The target is a bacterial sigma-70 family RNA polymerase sigma factor, possibly one domain of the full protein: MFRKNDDRQSDEALMVLLQSGDAGAFDALYHRYSQRLLVYFLRMLGNDRDKADDFLQDLFLKVIDKGGQFRAEARFSTWIFTVAHNMCKNEYRRREVRKVIDPEADVEAVSVLDAGANPGIHEALDRQRFQSRLQQVLLTCDDNQRSAFILRFQEHLSIREISEIMDCSEGTTKSRLFYVTKKLGKALGEFNPQVNGVLHHAGK

The starting binder, which serves as the first baseline: MKSDLKILIIIYVYFFLERNKPSILSEKEEREIARAVVKKVIEYYDDFDGDDGPFDFDELFDLAEKAAEQLLWKLKK

The two are predicted to dock like this:
Amino acid sequence: MFRKNDDRQSDEALMVLLQSGDAGAFDALYHRYSQRLLVYFLRMLGNDRDKADDFLQDLFLKVIDKGGQFRAEARFSTWIFTVAHNMCKNEYRRREVRKVIDPEADVEAVSVLDAGANPGIHEALDRQRFQSRLQQVLLTCDDNQRSAFILRFQEHLSIREISEIMDCSEGTTKSRLFYVTKKLGKALGEFNPQVNGVLHHAGK
Amino acid sequence: MKSDLKILIIIYVYFFLERNKPSILSEKEEREIARAVVKKVIEYYDDFDGDDGPFDFDELFDLAEKAAEQLLWKLKK
């Protein structure tokens, strides 16, 4: 179960076993997806760990509830990330409504990702700055653009799979990815190997 | 577009390394891997000299992942 080259035992077969009450099948699906989904929620929700944990729990409750209904689904991975995407979409819609009704009540948790240690000032700065800057830029994108990016870069899902998850055209998916990658390319230019190794004085 | 491509490859390499966590890889080694992967992938697309349209992310990621795996294997030796 802990090998992560998992094409041999399909997620769909595990869902069938879960439907018959096999707790081992649930554990296998949880191990395959829980960390990936937690990171997805953290990145979508601005590193709000309490909310990300709640979303993860709610997601797997839906897996249990829908175990009896899941059978002809094309791909479990597409389904579970569809649920995750929609949960985040509902959350951001809820935040927009709250902001209109009470602008002060919807203070989005602005957190710099500060979970890392400081092992050495040079090495810690490069990785920490990269991760912090990436998250900052993602938070400036709308939730659909942010989700498309994570599904593409973290989960390696195809354009077609992402379009299915987001219920949109492939053209829309490509446009969302184009916008977010242009924004990241601009904001993260200091991490370009040519900038880090050759050109440090262009902007200084 | 090629400047954007470099950054996209760096982003992908860091996501790949984050998920696959080589246990003793320093940030300097990660940066060297990212730089080497960027070079390999850019050289591939320069030779390919395709259109300016949206690039194929699946092809990009496959190239970057294979290059990263090869470099990680060599560092282990």

Every structure and every binding outcome discussed here is computed; none has been measured.

Let's begin on the binder's first helix. Is the p.Ser3Arg, p.Phe15Leu variant predicted to gain or lose affinity for the target compared with the baseline? Ser3 only grazes the target's Asn192, while Phe15 sits among the target's Arg43, Leu134, Phe149 and Gln154.

Prediction: it loses affinity, and the baseline stays. The model settles on no clear pose, so the new contacts can't be read. Leucine is smaller than phenylalanine and not aromatic, which may leave that site poorly filled, though Ser3 changes too.

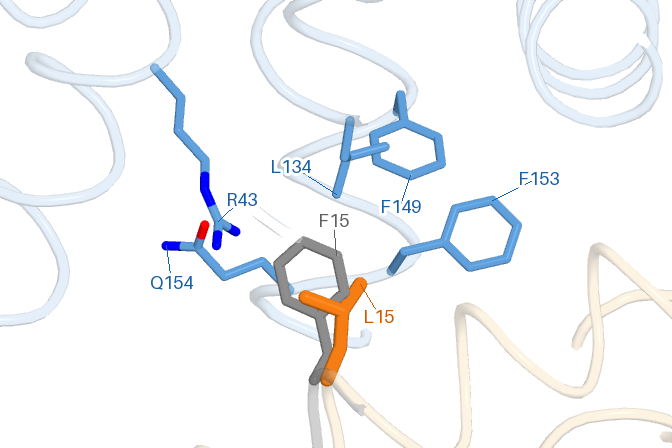
Close-up of p.Phe15Leu, with the old side chain in gray, the new one in orange and the target's Arg43, Leu134, Phe149, Phe153 and Gln154 in blue. In every panel, a dashed line is a polar contact in that particular model; only those that persist from model to model count as bonds in the text.

Now the p.Ile7Ala, p.Glu27Lys variant: which is predicted to bind the target more tightly, this or the baseline? On helix 1, Ile7 rests against the target's Gly185, Leu188 and Asn192. On helix 2, Glu27 lies against the target's Arg127.

Prediction: the baseline does, and it is kept. Again no reliable pose emerges. Alanine offers less hydrophobic surface than isoleucine, and lysine puts a positive charge near Arg127; either could contribute, and nothing here separates them.

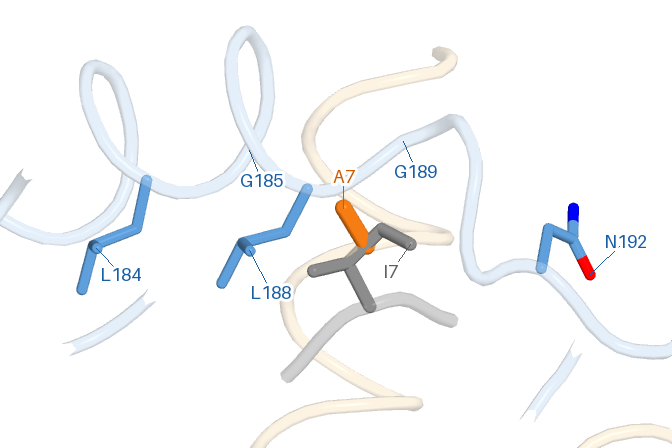
Close-up of p.Ile7Ala beside the target's Leu184, Gly185, Leu188, Gly189 and Asn192.

Suppose Ile7 grows instead of shrinking. Is p.Ile7Tyr, with p.Arg35His and p.Phe61Val, predicted to bring about stronger binding than the baseline's? Ile7 has the neighbors just described. Arg35, on helix 2, leans on the target's Pro193, and Phe61, on helix 3, covers the target's Arg152 and Phe153.

Prediction: no, binding weakens, and the baseline stands. The new contacts are unresolved. Tyrosine may be too bulky or too polar for the place isoleucine occupies, but three edits share this result.

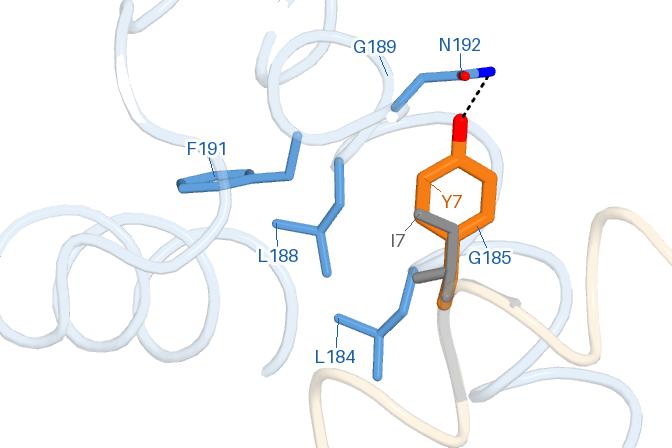
Close-up of p.Ile7Tyr near the target's Leu184, Gly185, Leu188, Gly189, Phe191 and Asn192.

Next, charge. Is the p.Glu18Met, p.Arg19His, p.Arg35Thr variant predicted to gain or lose affinity? Near the end of helix 1, Glu18 forms a salt bridge with the target's Arg43, and Arg19 hydrogen-bonds to the target's His156. Arg35 still leans on Pro193.

Prediction: it loses affinity, so the baseline is unchanged. No dependable pose shows what replaces these contacts. Methionine has no charge with which to pair with Arg43, a likely part of the cost.

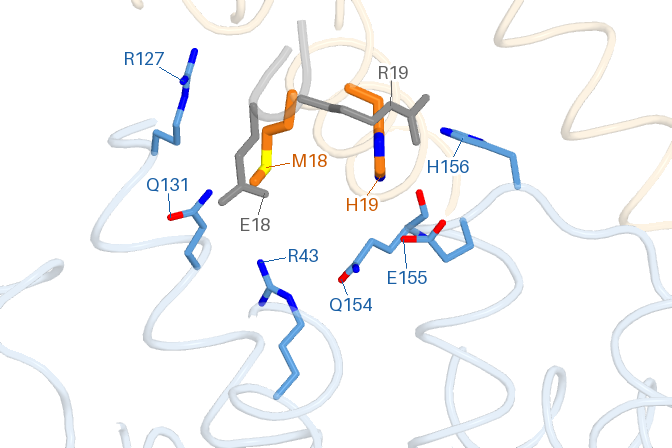
Close-up of p.Glu18Met and p.Arg19His near the target's Arg43, Arg127, Gln131, Gln154, Glu155 and His156.

Compare the p.Arg19Met, p.Glu27Trp variant with the baseline: which is expected to bind more tightly? Arg19 brings its hydrogen bond to His156, and Glu27 its contact with Arg127.

Prediction: neither; they look equivalent, and the baseline is retained. The binder shifts on the target. Met19 now lies against the target's Arg36, Val39 and Gln154. Trp27 spreads over Glu123, Asp126, Arg127 and Phe130, and its side chain hydrogen-bonds to the backbone of Glu123. Elsewhere, the binder's Phe57 loses the target's Leu177. Perhaps the large aromatic surface offsets what is given up.

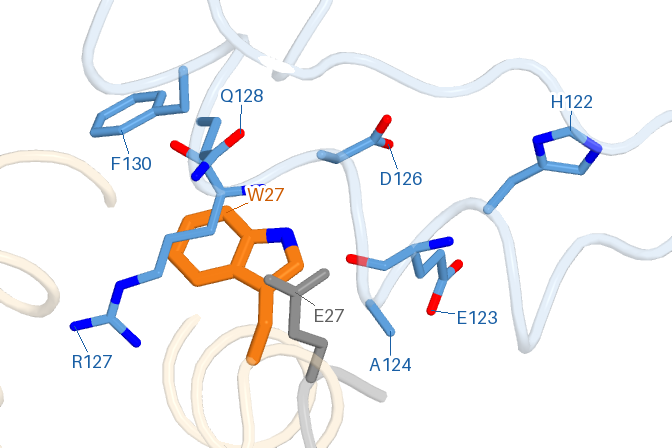
Close-up of p.Glu27Trp among the target's His122, Glu123, Ala124, Asp126, Arg127, Gln128 and Phe130.

Is the trio p.Pro22Ile, p.Arg31Gln, p.Phe61Leu predicted to bring about stronger binding than the baseline's? Pro22, in the loop after helix 1, and Arg31, on helix 2, have no steady target contact. Phe61 covers Arg152 and Phe153.

Prediction: yes, stronger binding results, and this variant becomes the baseline. After a shift in pose, Gln31 packs against the target's Leu125 and its side chain hydrogen-bonds to that residue's backbone. Leu61 keeps both of Phe61's contacts, while Ile22 still touches nothing steadily. Elsewhere, the binder's Ile11 reaches Leu134, and Arg19 packs on His156 and hydrogen-bonds to the backbone of Phe153. Glutamine's polar side chain probably helps, but the trio shares the credit.

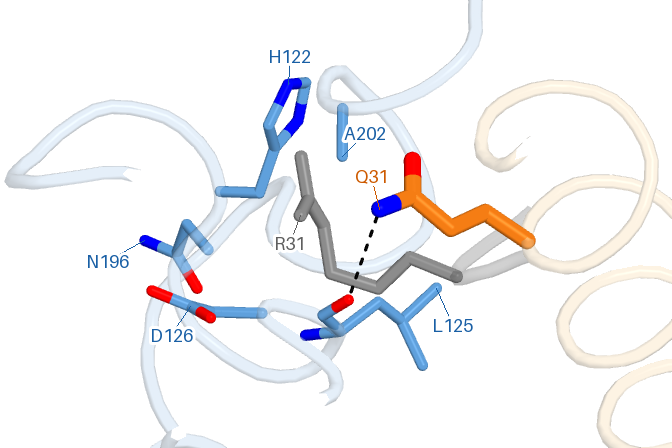
Close-up of p.Arg31Gln near the target's His122, Leu125, Asp126, Asn196 and Ala202.

From this new baseline, is the p.Arg19Ser, p.Lys21Glu, p.Arg35Trp variant predicted to gain or lose affinity? Arg19 has the Phe153 and His156 contacts just gained. Lys21, in the loop, only brushes the target's Gln35. Arg35 now packs on the target's Leu199 and hydrogen-bonds to its backbone.

Prediction: it loses affinity, by a wide margin, and is set aside. The pose is too uncertain to show new contacts. Serine is much shorter than arginine and uncharged, so it may not reach what Arg19 reached; the other edits may matter just as much.

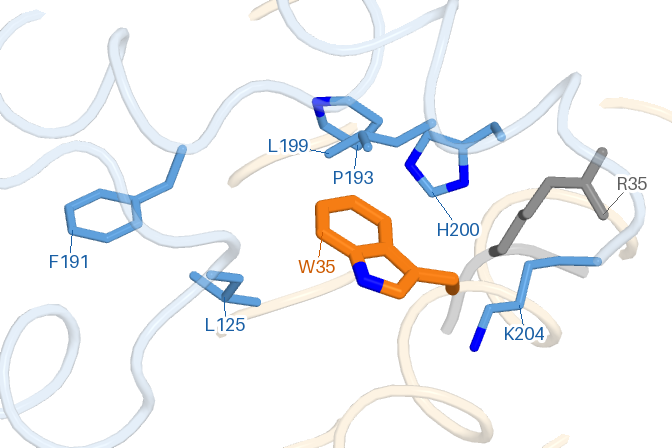
Close-up of p.Arg35Trp near the target's Leu125, Phe191, Pro193, Leu199, His200 and Lys204.

Consider two acids at once. Which is predicted to bind the target more tightly, the p.Glu18Leu, p.Asp58Phe variant or the baseline? Glu18 pairs with Arg43. Asp58, on helix 3, forms a salt bridge with the target's Arg152 and packs on Ile159.

Prediction: the baseline does, by a large margin, and it remains. No trustworthy pose appears. Both new residues are hydrophobic and uncharged, so neither can form a salt bridge with its arginine, a plausible reason for so large a drop.

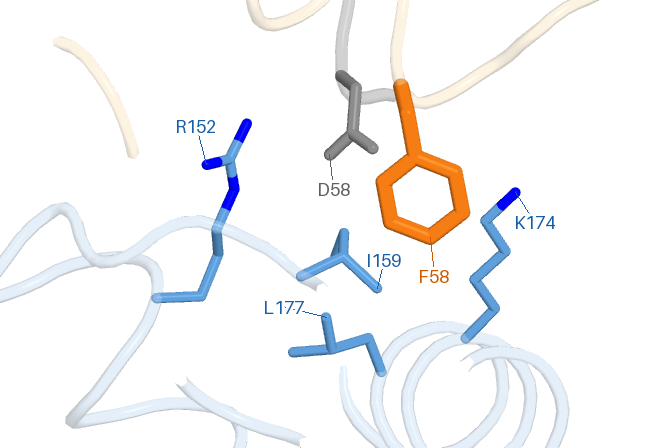
Close-up of p.Asp58Phe near the target's Arg152, Ile159, Lys174 and Leu177.

Is p.Ala34Ile, with p.Val38Ile and p.Phe57Trp, expected to bring about stronger binding? On helix 2, Ala34 has no steady contact and Val38 packs on Leu199. On helix 3, Phe57 packs on the target's Thr181.

Prediction: yes, stronger binding results, and the baseline moves to this variant. Trp57 packs on Arg152 and Phe153, and its backbone hydrogen-bonds to Arg152. Ile34 just grazes Leu125, and Ile38 holds nothing steadily. There are losses too: Ile11 leaves Phe153, Arg19 drops its hydrogen bond to that residue's backbone, and Arg35 leaves Leu199. Tryptophan's larger aromatic surface may outweigh them, though its share isn't isolated.

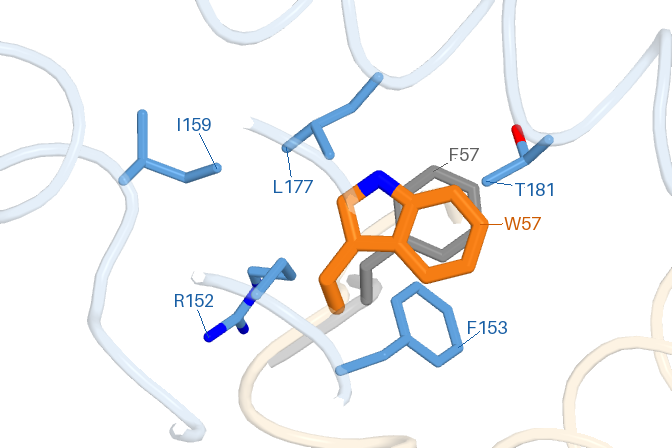
Close-up of p.Phe57Trp, the old binder laid onto the new pose, with the target's Arg152, Phe153, Ile159, Leu177 and Thr181.

Back to helix 1. Is the p.Asp4Gln, p.Tyr14Leu, p.Phe15Leu variant predicted to gain or lose affinity? Asp4 forms a salt bridge with the target's Lys182. Tyr14 packs on Leu125, Arg127 and Phe130, and Phe15 on Arg43, Leu134, Phe149, Phe153 and Gln154.

Prediction: it loses affinity, and the baseline holds. Gln4 moves to Gly185, Leu14 keeps only Phe130, and Leu15 only Phe149 and Phe153. The binder's Leu8 also leaves Phe153, although Arg19 gains a salt bridge with the target's Glu155. Losing two aromatic side chains, and the surface they cover, is the likeliest cost.

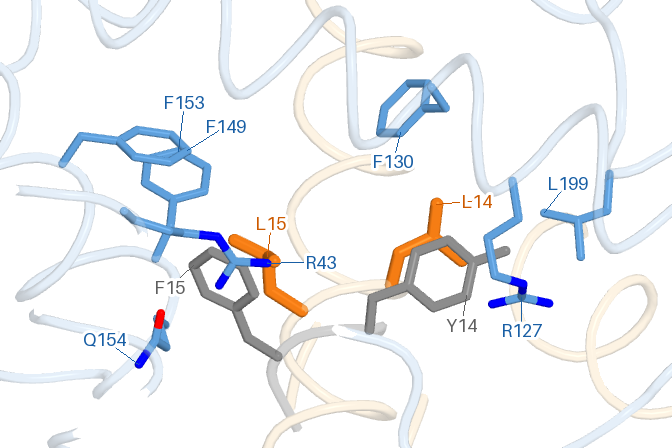
Close-up of p.Tyr14Leu and p.Phe15Leu near the target's Arg43, Arg127, Phe130, Phe149, Phe153, Gln154 and Leu199.

Compare the p.Phe15Leu, p.Glu27Lys variant with the baseline: which is predicted to bind more tightly? Phe15 has the same broad set of neighbors, while Glu27 sits uncomfortably close to the target's Asp126, which is also negative.

Prediction: the baseline does, and it stays in place. Leu15 keeps Phe153 and Gln154 but loses Arg43, Leu134 and Phe149. Lys27 removes the clash of like charges, yet only brushes Glu123. The smaller side chain at 15 may cost more than the charge swap returns.

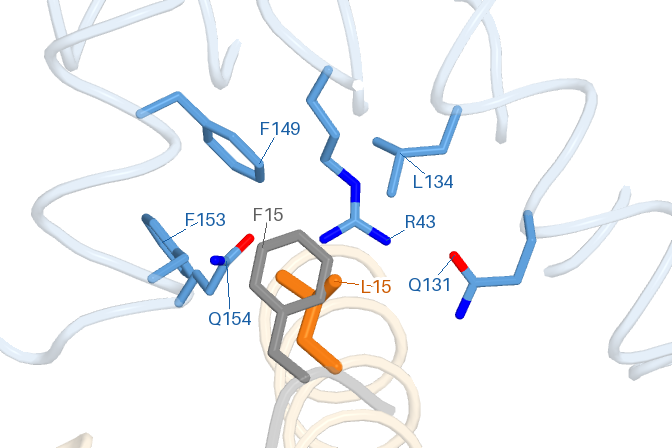
Close-up of p.Phe15Leu near the target's Arg43, Gln131, Leu134, Phe149, Phe153 and Gln154.

Is p.Asp4Leu together with p.Tyr12Asp predicted to bring about stronger binding than the baseline's? Asp4 holds its salt bridge with Lys182, and Tyr12, midway along helix 1, packs on Phe153.

Prediction: yes, much stronger binding results, and this pair is carried forward as the baseline. Leu4 still packs on Lys182. Asp12 keeps Phe153 and adds a salt bridge with Arg152. Ile11 regains Phe153, and Arg19 packs on Gln154 and again hydrogen-bonds to Phe153's backbone, while Leu8 leaves Phe153 and Phe15 leaves Leu134. An acid facing Arg152 is a sensible explanation, but the two edits arrive together.

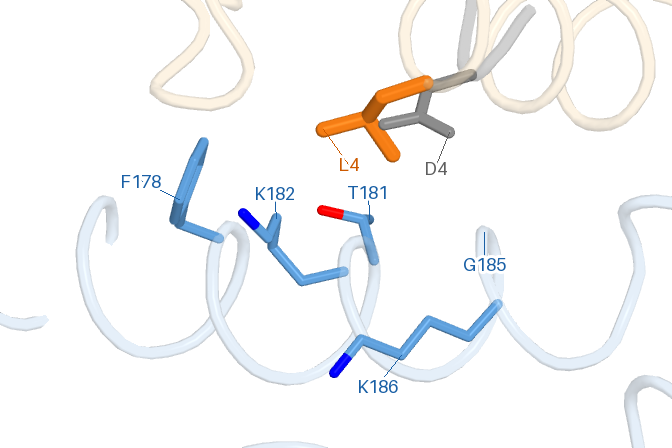
Close-up of p.Asp4Leu near the target's Phe178, Thr181, Lys182, Gly185 and Lys186.

With that baseline, is the p.Phe15Leu, p.Glu30Val variant predicted to gain or lose affinity? Phe15 packs on Arg43, Phe149, Phe153 and Gln154. Glu30, on helix 2, forms a salt bridge with Arg127.

Prediction: it loses affinity, heavily, and the baseline is kept. Leu15 retains only Phe149 and Phe153; Val30 still touches Arg127 but has no charge to pair with it. Leu4 leaves Lys182, and Ile7 leaves Leu188 and Asn192. Leu8 gains Phe153, and Ile10 gains Phe191 and Asn192, evidently not enough. The lost salt bridge and the smaller side chain at 15 both fit the drop.

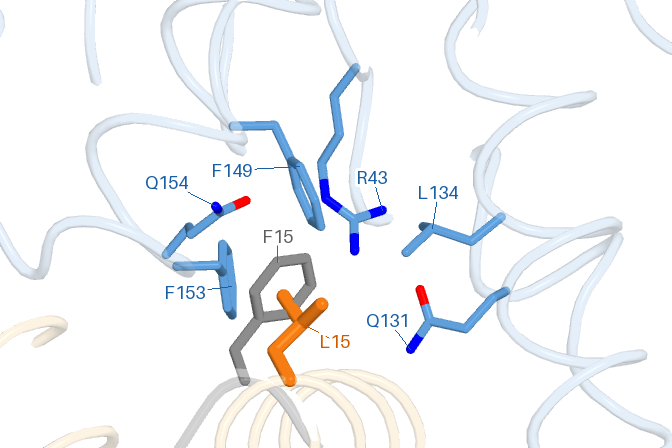
Close-up of p.Phe15Leu, in its pairing with p.Glu30Val, near the target's Arg43, Gln131, Leu134, Phe149, Phe153 and Gln154.

Which is expected to bind more tightly, the p.Lys6Arg, p.Asp12His, p.Phe15Tyr variant or the baseline? Lys6 packs on the target's Asn192 and Gln194 and hydrogen-bonds to Gln194. Asp12 has its salt bridge with Arg152 and its contact with Phe153. Phe15 keeps its usual four neighbors.

Prediction: the baseline does, by far, and it stays. Arg6 keeps only Asn192, and His12 merely skims Phe153 and His156. Tyr15 touches everything Phe15 did. Leu8 gains Phe153, but Arg19 loses Gln154 and the Phe153 backbone, and Trp57's backbone loses Arg152. Histidine lacks aspartate's negative charge, so the missing salt bridge is a likely factor.

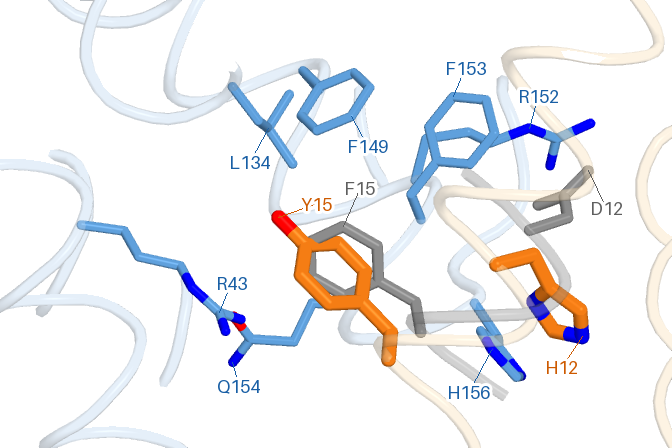
Close-up of p.Asp12His and p.Phe15Tyr near the target's Arg43, Leu134, Phe149, Arg152, Phe153, Gln154 and His156.

Is p.Ile24Gly, with p.Leu60Phe, predicted to bring about stronger binding? Ile24, in the loop between helices 1 and 2, has no steady target contact; Leu60, on helix 3, barely meets Arg152.

Prediction: yes, stronger binding results, and this variant becomes the baseline. Neither new residue holds the target steadily. The gains lie elsewhere: Leu4 reaches Thr181, Leu8 reaches Phe153, and the binder's loop residue Phe48 reaches the target's Phe178. Ile7 leaves Gly185, and Trp57's backbone loses its bond to Arg152. The edited residues' own contacts don't explain the improvement.

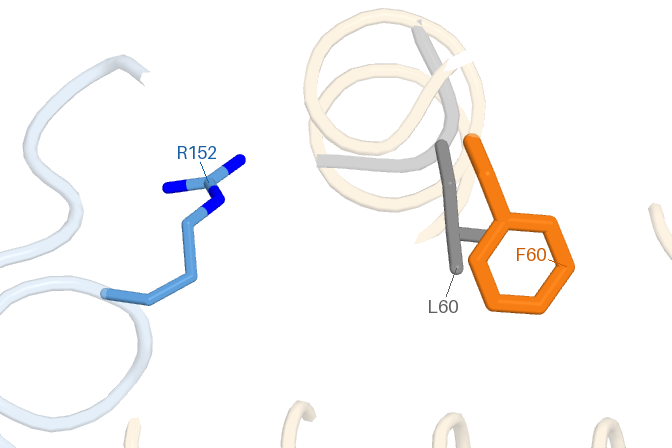
Close-up of p.Leu60Phe near the target's Arg152.

Is the p.Leu5Gln, p.Gly50Ile, p.Glu59Ala variant predicted to gain or lose affinity? Leu5, on helix 1, and Glu59, on helix 3, have no steady target contact, and Gly50, in the loop before helix 3, only grazes Phe178.

Prediction: it loses affinity, and by a lot, so the baseline stands. None of the new residues makes a steady contact. Ile7 regains Gly185, but Arg35 leaves Pro193 and Phe48 leaves both Phe178 and Thr181. Those losses fit the drop, but how the edits cause them isn't clear.

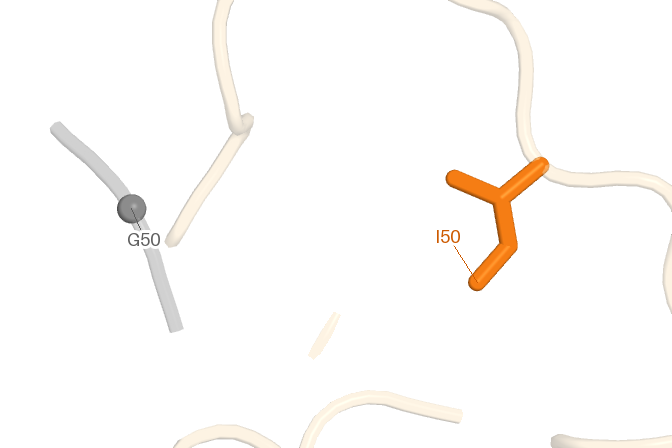
Close-up of p.Gly50Ile, the old binder laid onto the new pose, with no target residue near enough to be drawn.

The best design overall is therefore the variant that brought in p.Ile24Gly and p.Leu60Phe, predicted to bind far more strongly than the starting binder: MKSLLKILIIIDVYFFLERNKISGLSEKEEQEIIRAVIKKVIEYYDDFDGDDGPFDWDEFLDLAEKAAEQLLWKLKK

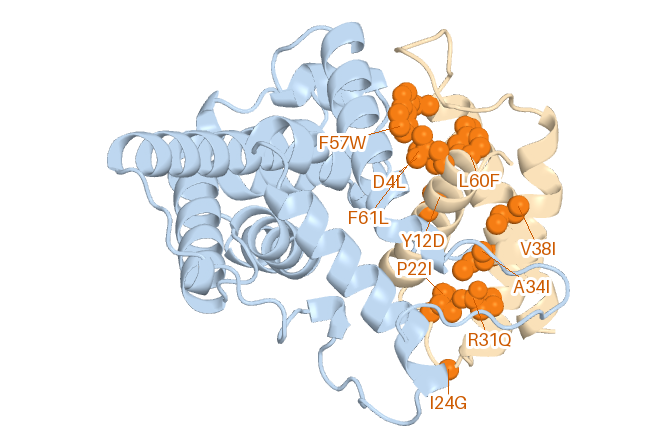
The whole final complex, target in pale blue and binder in pale orange, with side chains that differ from the start shown as orange spheres.

So what does this target want from a binder, as far as the predictions go? Helix 1 carries the center. They favor phenylalanine at 15, among Arg43, Phe149, Phe153 and Gln154: leucine and tyrosine appear there only in weaker variants, always with other edits. Position 7 seems to want a mid-sized hydrophobic residue against Leu188 and Asn192, since alanine and tyrosine both sit in losing sets. At 4, leucine appears in a winning pair and glutamine in a losing trio.

The target's arginines favor acids: Glu18 for Arg43, Glu30 for Arg127, and Asp58, in some models joined by Asp12, for Arg152. Avoid trading these for uncharged residues, though no such trade was tested alone. On helix 3, Trp57 and Leu61 supply hydrophobic cover; valine at 61 appears only in a losing set.

Arginine looks the safer choice at 35, beside Pro193, and at 19, where methionine shares an even result but histidine and serine share losses. Position 27 is less settled: lysine accompanies losses, tryptophan a draw. Finally, residues that barely touch the target still deserve care, because edits there accompany both gains and losses that contacts alone don't explain.